Student: The target is a response regulator with a CheY-like receiver domain and a winged-helix DNA-binding domain, though this sequence may cover only one domain: MEAFEILLVEDNPGYVRLMTEALKEDNVPSNLSVVMDGIEALSFLRRENRYAYASLPDLILLDLNMPKKNGYEVLAEIKNDPDLRHIPVVVMTTSNTEEDILTCYDLNANCYIVKPIDLDRFMGTVRSVVNFWFGVVKLMKSK

The starting design is a 65-residue minibinder: QSFLFRMRKLPELESDEVEVFEDKKGRVFLFNKKTDILYEPFEDDKPSEEEVKEYVEAASEHFKQ

Folding the sequences together gives this model.
């Protein structure tokens, strides 16, 4: 079974560790690549510099607020690129405001997750969302 | 929840587990009633009714687990 390739764009080491643990205990074989800011995220997706041999991910988990290039800018660039726009982008953030959610969906985000204070609930939510794209969407497209 | 007020609900396409919404651009969203998570899984705007029904059926089976 081929591994599900996930790109995590997250500058907080605590959340990186949580995501790694959440995906490790899943029945879905996955590879997690991590970049710490928006410039590195775009370099990864464009296979520039040290990422020349990176594989495009099947799913992007994107934090909105990052140094150098904010997550809204990253989302917009991904969704405006014909070679990248097909990759689902799941936004993760502490904001639950209607304005921020609308902005993300107006930029063609595929899902929006509010980061809860409860770490166990967060891990469960991430697993559920990843399993939707692997278990439902990927299977539908392979038909 | 209040975000969904800006979308049109498509009750003819729903299941026990999944509500279906459409925005002004014709994008279709699947809402998991149990978890309140909203998903936009379609590559193109304005997916066909048949494609939406297929995704709802598959998502419903998945969410029952």
């Amino acid at each position: 079974m081929e591994a599900f390739e996930i790109l995590l764009v997250e500058d907080n080491p605590g959340y990186v560790r949580l995501m790694t643990e959440a995906l490790k205990e899943d029945n879905v074989p996955s590879n997690l690549s991590v970049v710490m800011d928006g410039i590195e995220a775009l370099s990864f997706l464009r296979r520039e510099n040290r990422y020349a041999y990176a594989s495009l991910p099947d799913l992007i988990l994107l934090d909105l607020n990052m140094p150098k290039k904010n997550g809204y800018e990253v989302l917009a660039e991904i969704k405006n690129d014909p070679d990248l726009r097909h990759i689902p982008v799941v936004v993760m953030t502490t904001s639950n405001t209607e304005e921020d959610i609308l902005t993300c969906y107006d930029l063609n985000a595929n899902c929006y997750i509010v980061k809860p204070i409860d770490l166990d609930r967060f891990m469960g939510t991430v697993r559920s969302v990843v399993n939707f794209w692997f278990g439902v969407v990927k299977l539908m497209k392979s038909k | 929840q209040s975000f969904l007020f800006r979308m049109r609900k498509l009750p003819e396409l729903e299941s026990d587990e999944v509500e279906v919404f459409e925005d002004k651009k014709g994008r279709v969203f699947l809402f998991n009633k149990k978890t309140d998570i909203l998903y936009e899984p379609f590559e193109d705007d304005k997916p066909s009714e048949e494609e939406v029904k297929e995704y709802v059926e598959a998502a419903s089976e998945h969410f029952k687990q």

How does it sit?

Tutor: Every structure here, and every gain, loss or tie, is computed rather than measured. The binder's first helix lies against target E98, I101, L102 and Y105. Its third strand and the following loop hydrogen-bond to target Y105 and N110, and set binder Y39 among target C111, V129, F132 and W133. Its second helix covers target N131, F132, V136 and M140. Residues we mention above 65 are the target's, the rest the binder's. Each variant is made from the template, the best design so far.

Student: What is the expected affinity change for the R6I/R27T variant?

Tutor: A large decrease. R6 forms a salt bridge with target E98, and R27 hydrogen-bonds to N108 and the Y105 backbone. The shorter, uncharged replacements probably cannot keep these links, though the variant has no reliable pose to inspect.

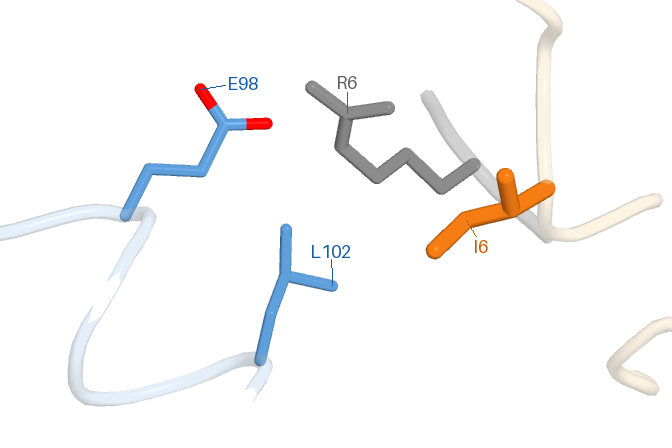
R6I is overlaid on the template's pose near E98 and L102, with the old side chain gray, the new one orange and target residues blue. The close-ups each come from a single predicted structure, whose polar contacts are dashed; a bond that most other predictions lack is treated as absent in the text.

Student: Does F3Y with F29W leave binding unchanged?

Tutor: No, predicted binding goes down. Both new rings still meet target Y105, but position 3 loses I101, and binder L38 loses its backbone hydrogen bond to Y105. The added bulk may disturb that region.

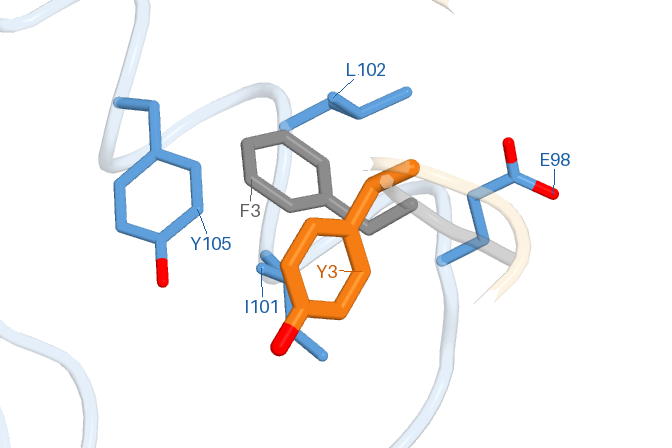
F3Y is shown with target E98, I101, L102 and Y105.

Student: Does the E54S/F63R variant still hold on as well as before?

Tutor: No, it is predicted to hold far less well, and its placement is uncertain. E54 only grazes target M140, whereas F63 rests on F132, so trading that ring for a charge is the likelier cause.

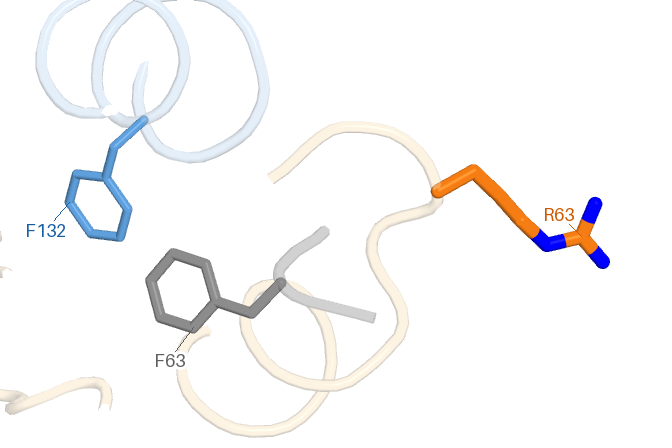
F63R is overlaid on the template's pose beside target F132.

Student: Does the Y39Q/H62N variant hold on more tightly?

Tutor: Seemingly not; its modelled grip loosens greatly, leaving no dependable pose. Y39 occupies the hydrophobic patch around target W133, and H62 lies against N131 and V136. Smaller polar amides probably cover these surfaces poorly.

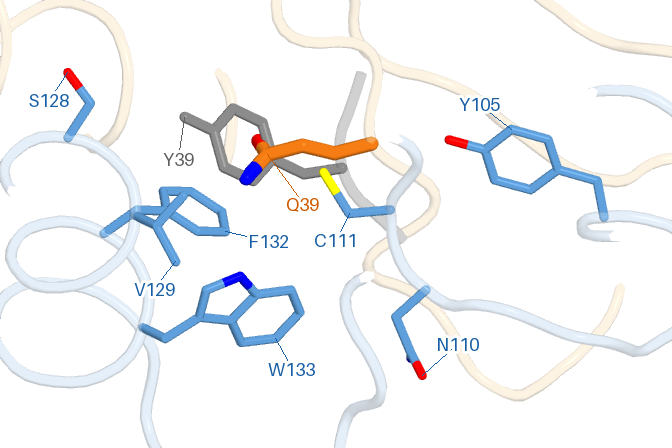
Y39Q appears among target residues including C111, V129, F132 and W133.

Student: True or false: the E17R/F63L variant binds less tightly than the template.

Tutor: True, far less tightly in the prediction. Position 17 makes no lasting contact either way, while leucine loses the contact F63 has with target F132. That again suggests the ring matters.

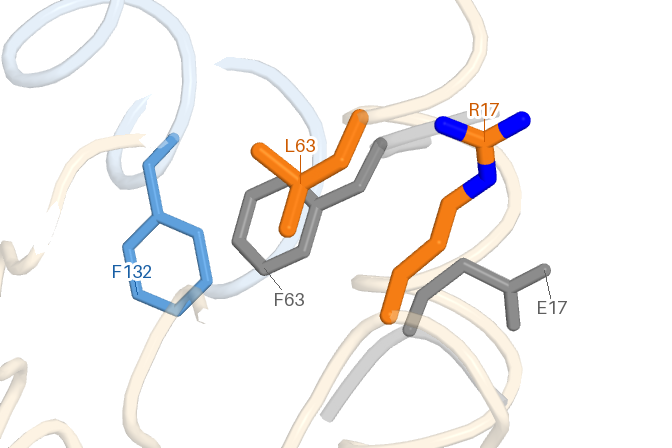
F63L and E17R are shown with target F132.

Student: What affinity change is expected for F3Y with E40A?

Tutor: An increase, and this becomes the template. Y3 meets target E98 instead of Y105, keeping I101 and L102. A40 gives up glutamate's side-chain hydrogen bond to N110 but keeps the backbone ones. Binder R27 shifts from N108's side chain to the backbones of N108 and A109. Either mutation could supply the gain.

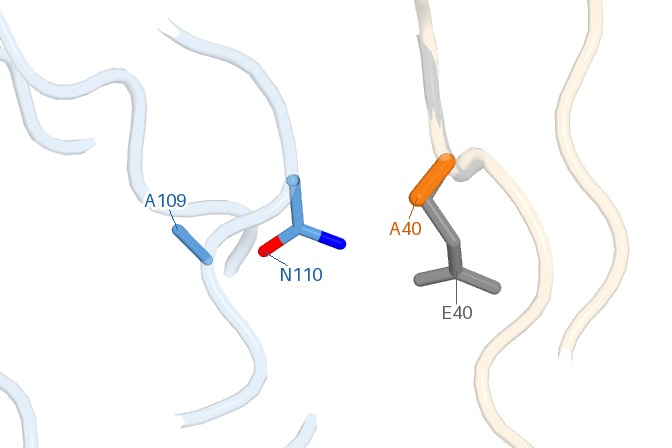
E40A is shown beside target A109 and N110.

Student: Does R6Y with E43Q leave binding unchanged?

Tutor: Yes, essentially unchanged as modelled, so the template stays. Salt bridges to target E98 and K141 disappear, while Y6 lies against E98 and L102, and Q43 still touches H86. Neither bridge seems essential.

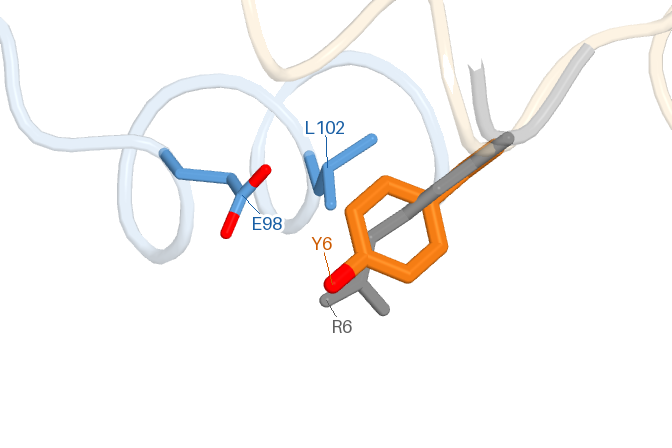
R6Y is shown with target E98 and L102.

Student: Does the S2N/L30F variant hold on as well as the template?

Tutor: No, its predicted hold is much weaker. S2 only brushes target E98, as L30 does F132, and the variant cannot be placed reliably, so the contacts leave this unexplained.

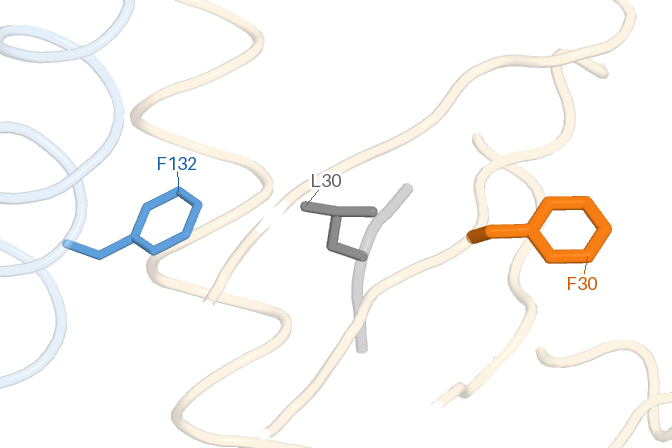
L30F is overlaid on the template's pose near target F132.

Student: Does the A59V/H62F variant grip more tightly?

Tutor: Seemingly not; its computed grip loosens. V59 presses on target F132 and V136, which alanine hardly reaches, and F62 adds G135. However, binder I37 and Y39 both lose V129, so the extra bulk may displace the third strand.

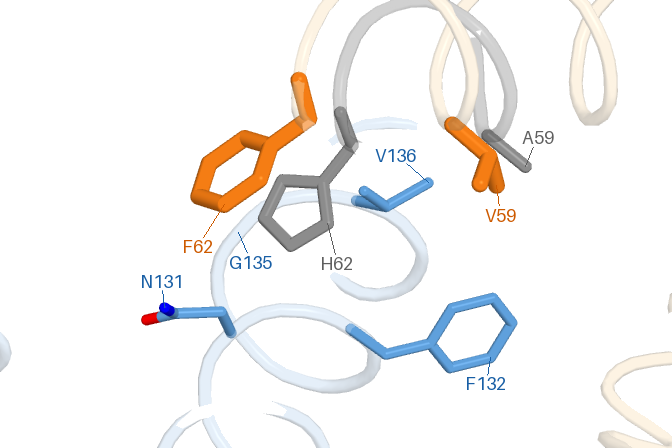
H62F and A59V appear with target N131, F132, G135 and V136.

Student: True or false: the I37L/E43L variant binds less tightly than the template.

Tutor: False; predicted binding is roughly equal, and the template stays. L37 keeps target V129 and adds T125. L43 loses the K141 salt bridge but gains packing and a backbone hydrogen bond with R85, perhaps an even trade.

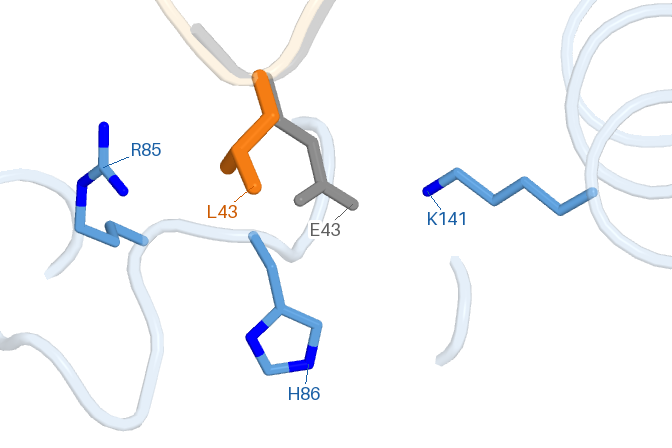
E43L is shown with target R85, H86 and K141.

Student: What is the expected affinity change for I37F with F63Y?

Tutor: A decrease. F37 reaches target I113 and T125 as well as V129, but Y63 nearly loses F132. The added hydroxyl may suit that nonpolar contact poorly.

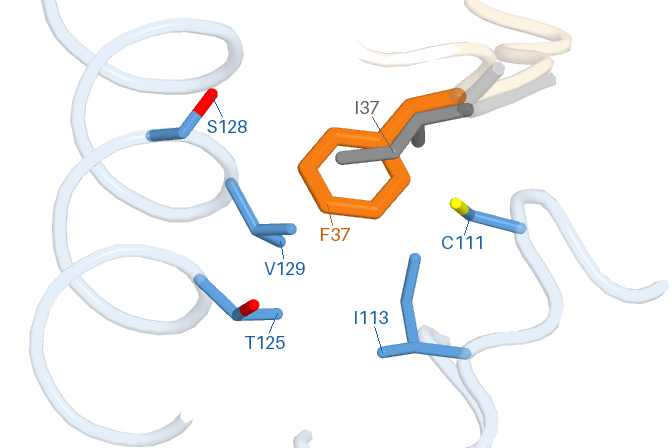
I37F appears among target residues including I113, T125 and V129.

Student: Does A40E with A58N leave binding unchanged?

Tutor: No, predicted binding falls sharply, with no trustworthy pose. A40 bonds to target N110 through its backbone, as glutamate does in the starting design. Suspicion therefore leans toward A58N, which puts a larger, polar group where alanine meets M140.

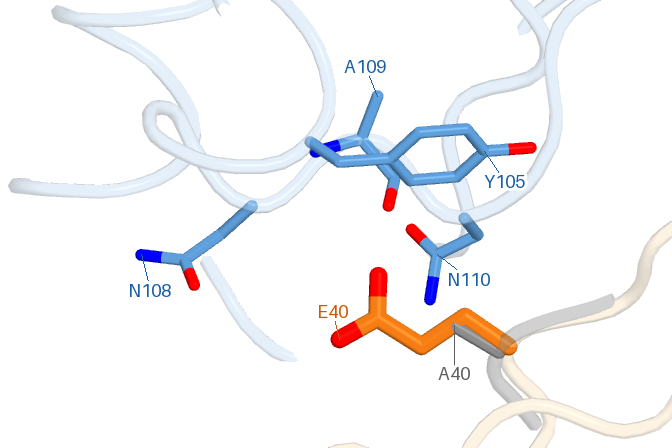
A40E is overlaid on the template's pose near target Y105, N108, A109 and N110.

Student: Does the R6H/D36G variant still hold on as well?

Tutor: Yes, about as well by prediction, so neither mutation is kept. H6 replaces the salt bridge to target E98 with a hydrogen bond and still touches L102. Position 36 has no persistent contact before or after.

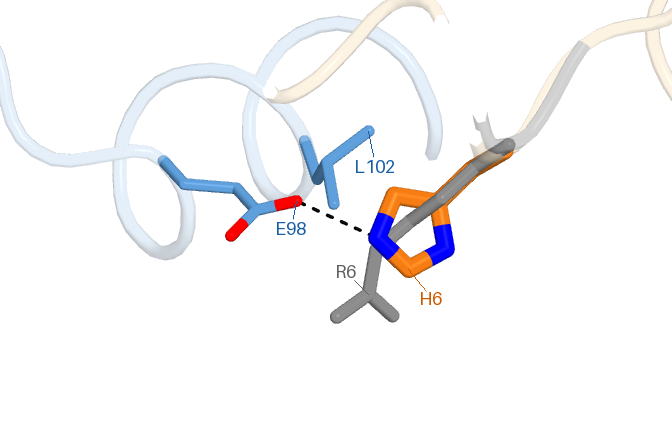
R6H is shown with target E98 and L102.

Student: Does the M7Y/H62F variant hold on more tightly?

Tutor: Seemingly yes, as modelled, and it becomes the template. Y7 settles against target L102, where methionine has no stable contact. F62 keeps N131 and V136 and adds F132. Both rings plausibly bury more nonpolar surface, outweighing the loss of binder R6's bridge to E98. This also hints that A59V was the trouble in the earlier pairing with H62F.

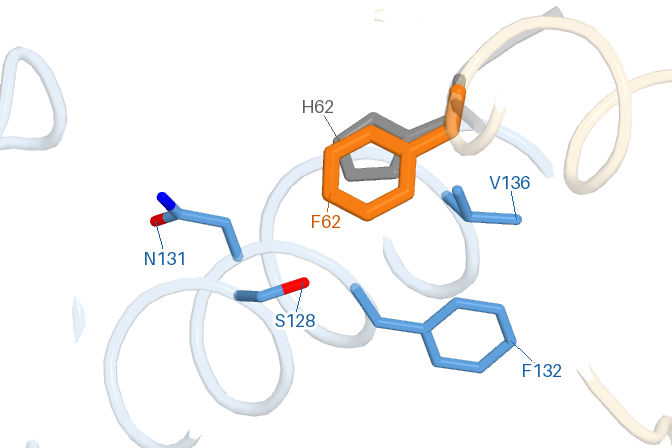
H62F is shown with target S128, N131, F132 and V136.

Student: True or false: the L38Q/A59L variant binds less tightly than the template.

Tutor: True, and the predicted loss is large. Q38 keeps leucine's contacts with target Y105. L59 now presses on F132, while binder F62 loses F132, A58 loses M140 and Y39 loses W133. A larger residue at 59 may again be crowding other contacts.

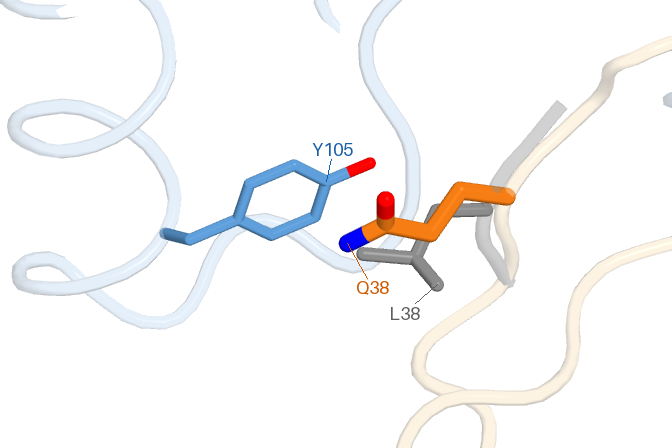
L38Q is shown beside target Y105.

Student: What affinity change is expected for R6L with P41G?

Tutor: A large decrease. In this template R6 touches target L102 and forms a salt bridge with D106. L6 does neither, and binder Y3 and Y7 also lose L102, suggesting the first helix shifts. G41 gains a backbone hydrogen bond to N110 but gives up proline's contact with F132.

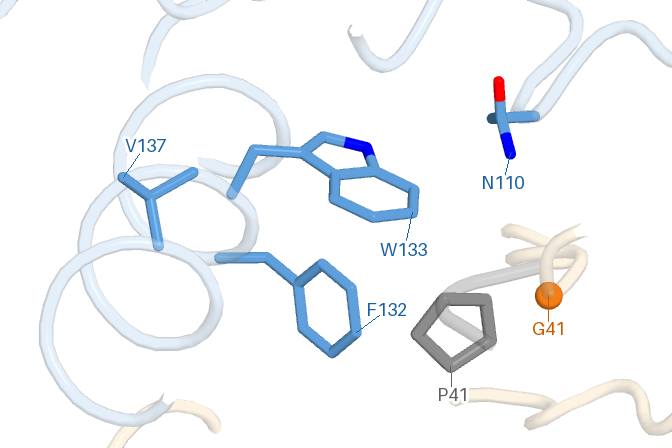
P41G is shown with target N110, F132, W133 and V137.

Student: Does Y7M with A58K leave binding unchanged?

Tutor: No, computed binding goes down. M7 only skims target L102, and K58 loses alanine's contact with M140, scarcely reaching V136. Either loss of nonpolar packing could be responsible.

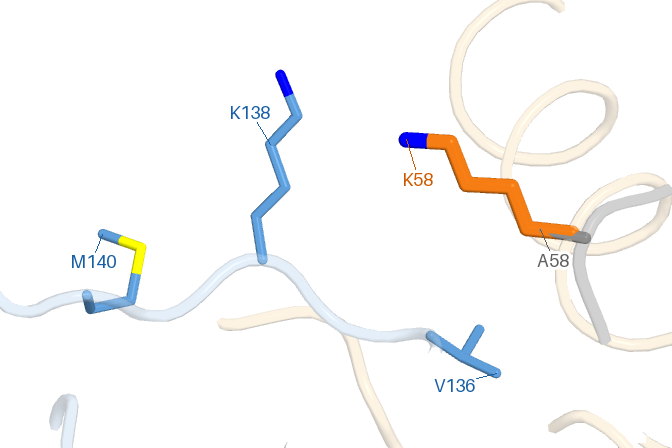
A58K is shown with target V136, K138 and M140.

Student: Does the P41G/E54M variant hold on as well as before?

Tutor: No, it is expected to hold far less well. M54 makes fuller contact with target M140, but G41 again loses F132, and binder E43 loses its bridge to K141. Glycine's flexibility may let the loop rearrange, which would fit both P41G variants.

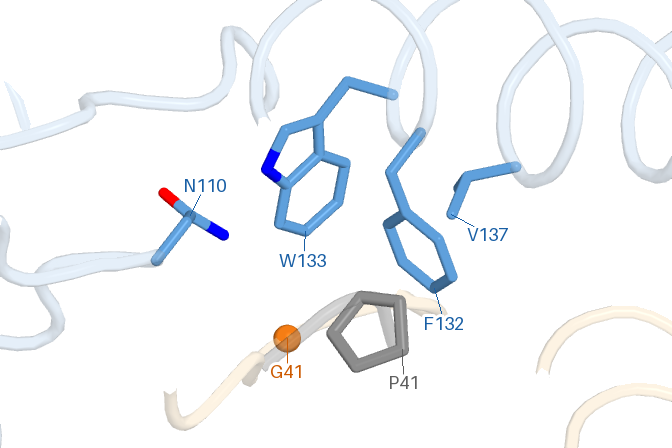
P41G appears beside target N110, F132, W133 and V137.

Student: Does the L38I/A40I variant grip more tightly?

Tutor: Seemingly not; its predicted grip loosens greatly. Both positions keep their backbone hydrogen bonds, and I40 adds contact with target Y105. Yet binder R27 leaves the backbones of N108 and A109 for N108's side chain. The branched isoleucines may crowd it, though the contacts only partly explain so large a drop.

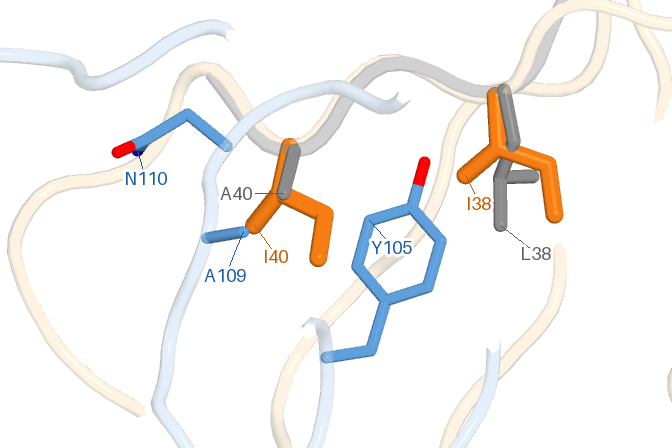
A40I and L38I appear with target Y105, A109 and N110.

Student: Which design comes out best overall?

Tutor: The one carrying F3Y, M7Y, E40A and H62F, predicted to bind far better than the start, with a confidently modelled interface: QSYLFRYRKLPELESDEVEVFEDKKGRVFLFNKKTDILYAPFEDDKPSEEEVKEYVEAASEFFKQ

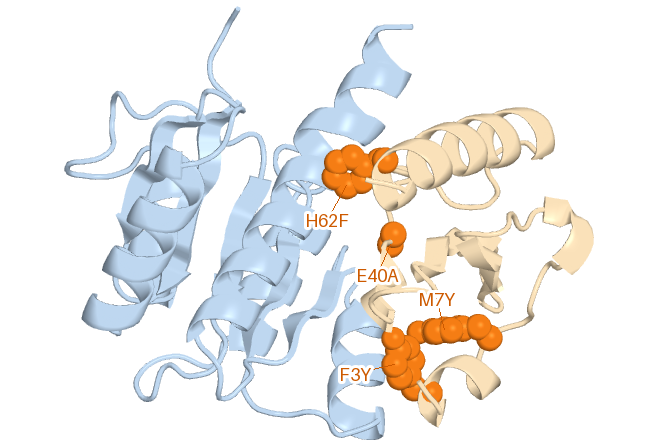
The final complex shows the target in pale blue and the binder in pale orange, with side chains that differ from the start as orange spheres.

Student: What does this target want from a binder?

Tutor: The mutations come in pairs, so single-position preferences are inferences. The predictions favor aromatic and nonpolar cover around target F132, supplied by binder Y39, P41, F62 and F63, with small alanines at 58 and 59. They also favor binder Y3 and Y7 against target L102. Between these patches, binder L38 and A40 offer backbone hydrogen bonds to target Y105 and N110, while the long R27 reaches the target backbone at Y105, N108 and A109.

The salt bridges look negotiable: binder position 6 tolerates tyrosine or histidine, and 43 glutamine or leucine, although both variants with an aliphatic residue at 6 fare badly. The predictions argue against replacing F63, enlarging 58 or 59, putting glycine at 41, or placing isoleucines together at 38 and 40. They tend to reward added contacts only when the central packing and backbone hydrogen bonds stay in place.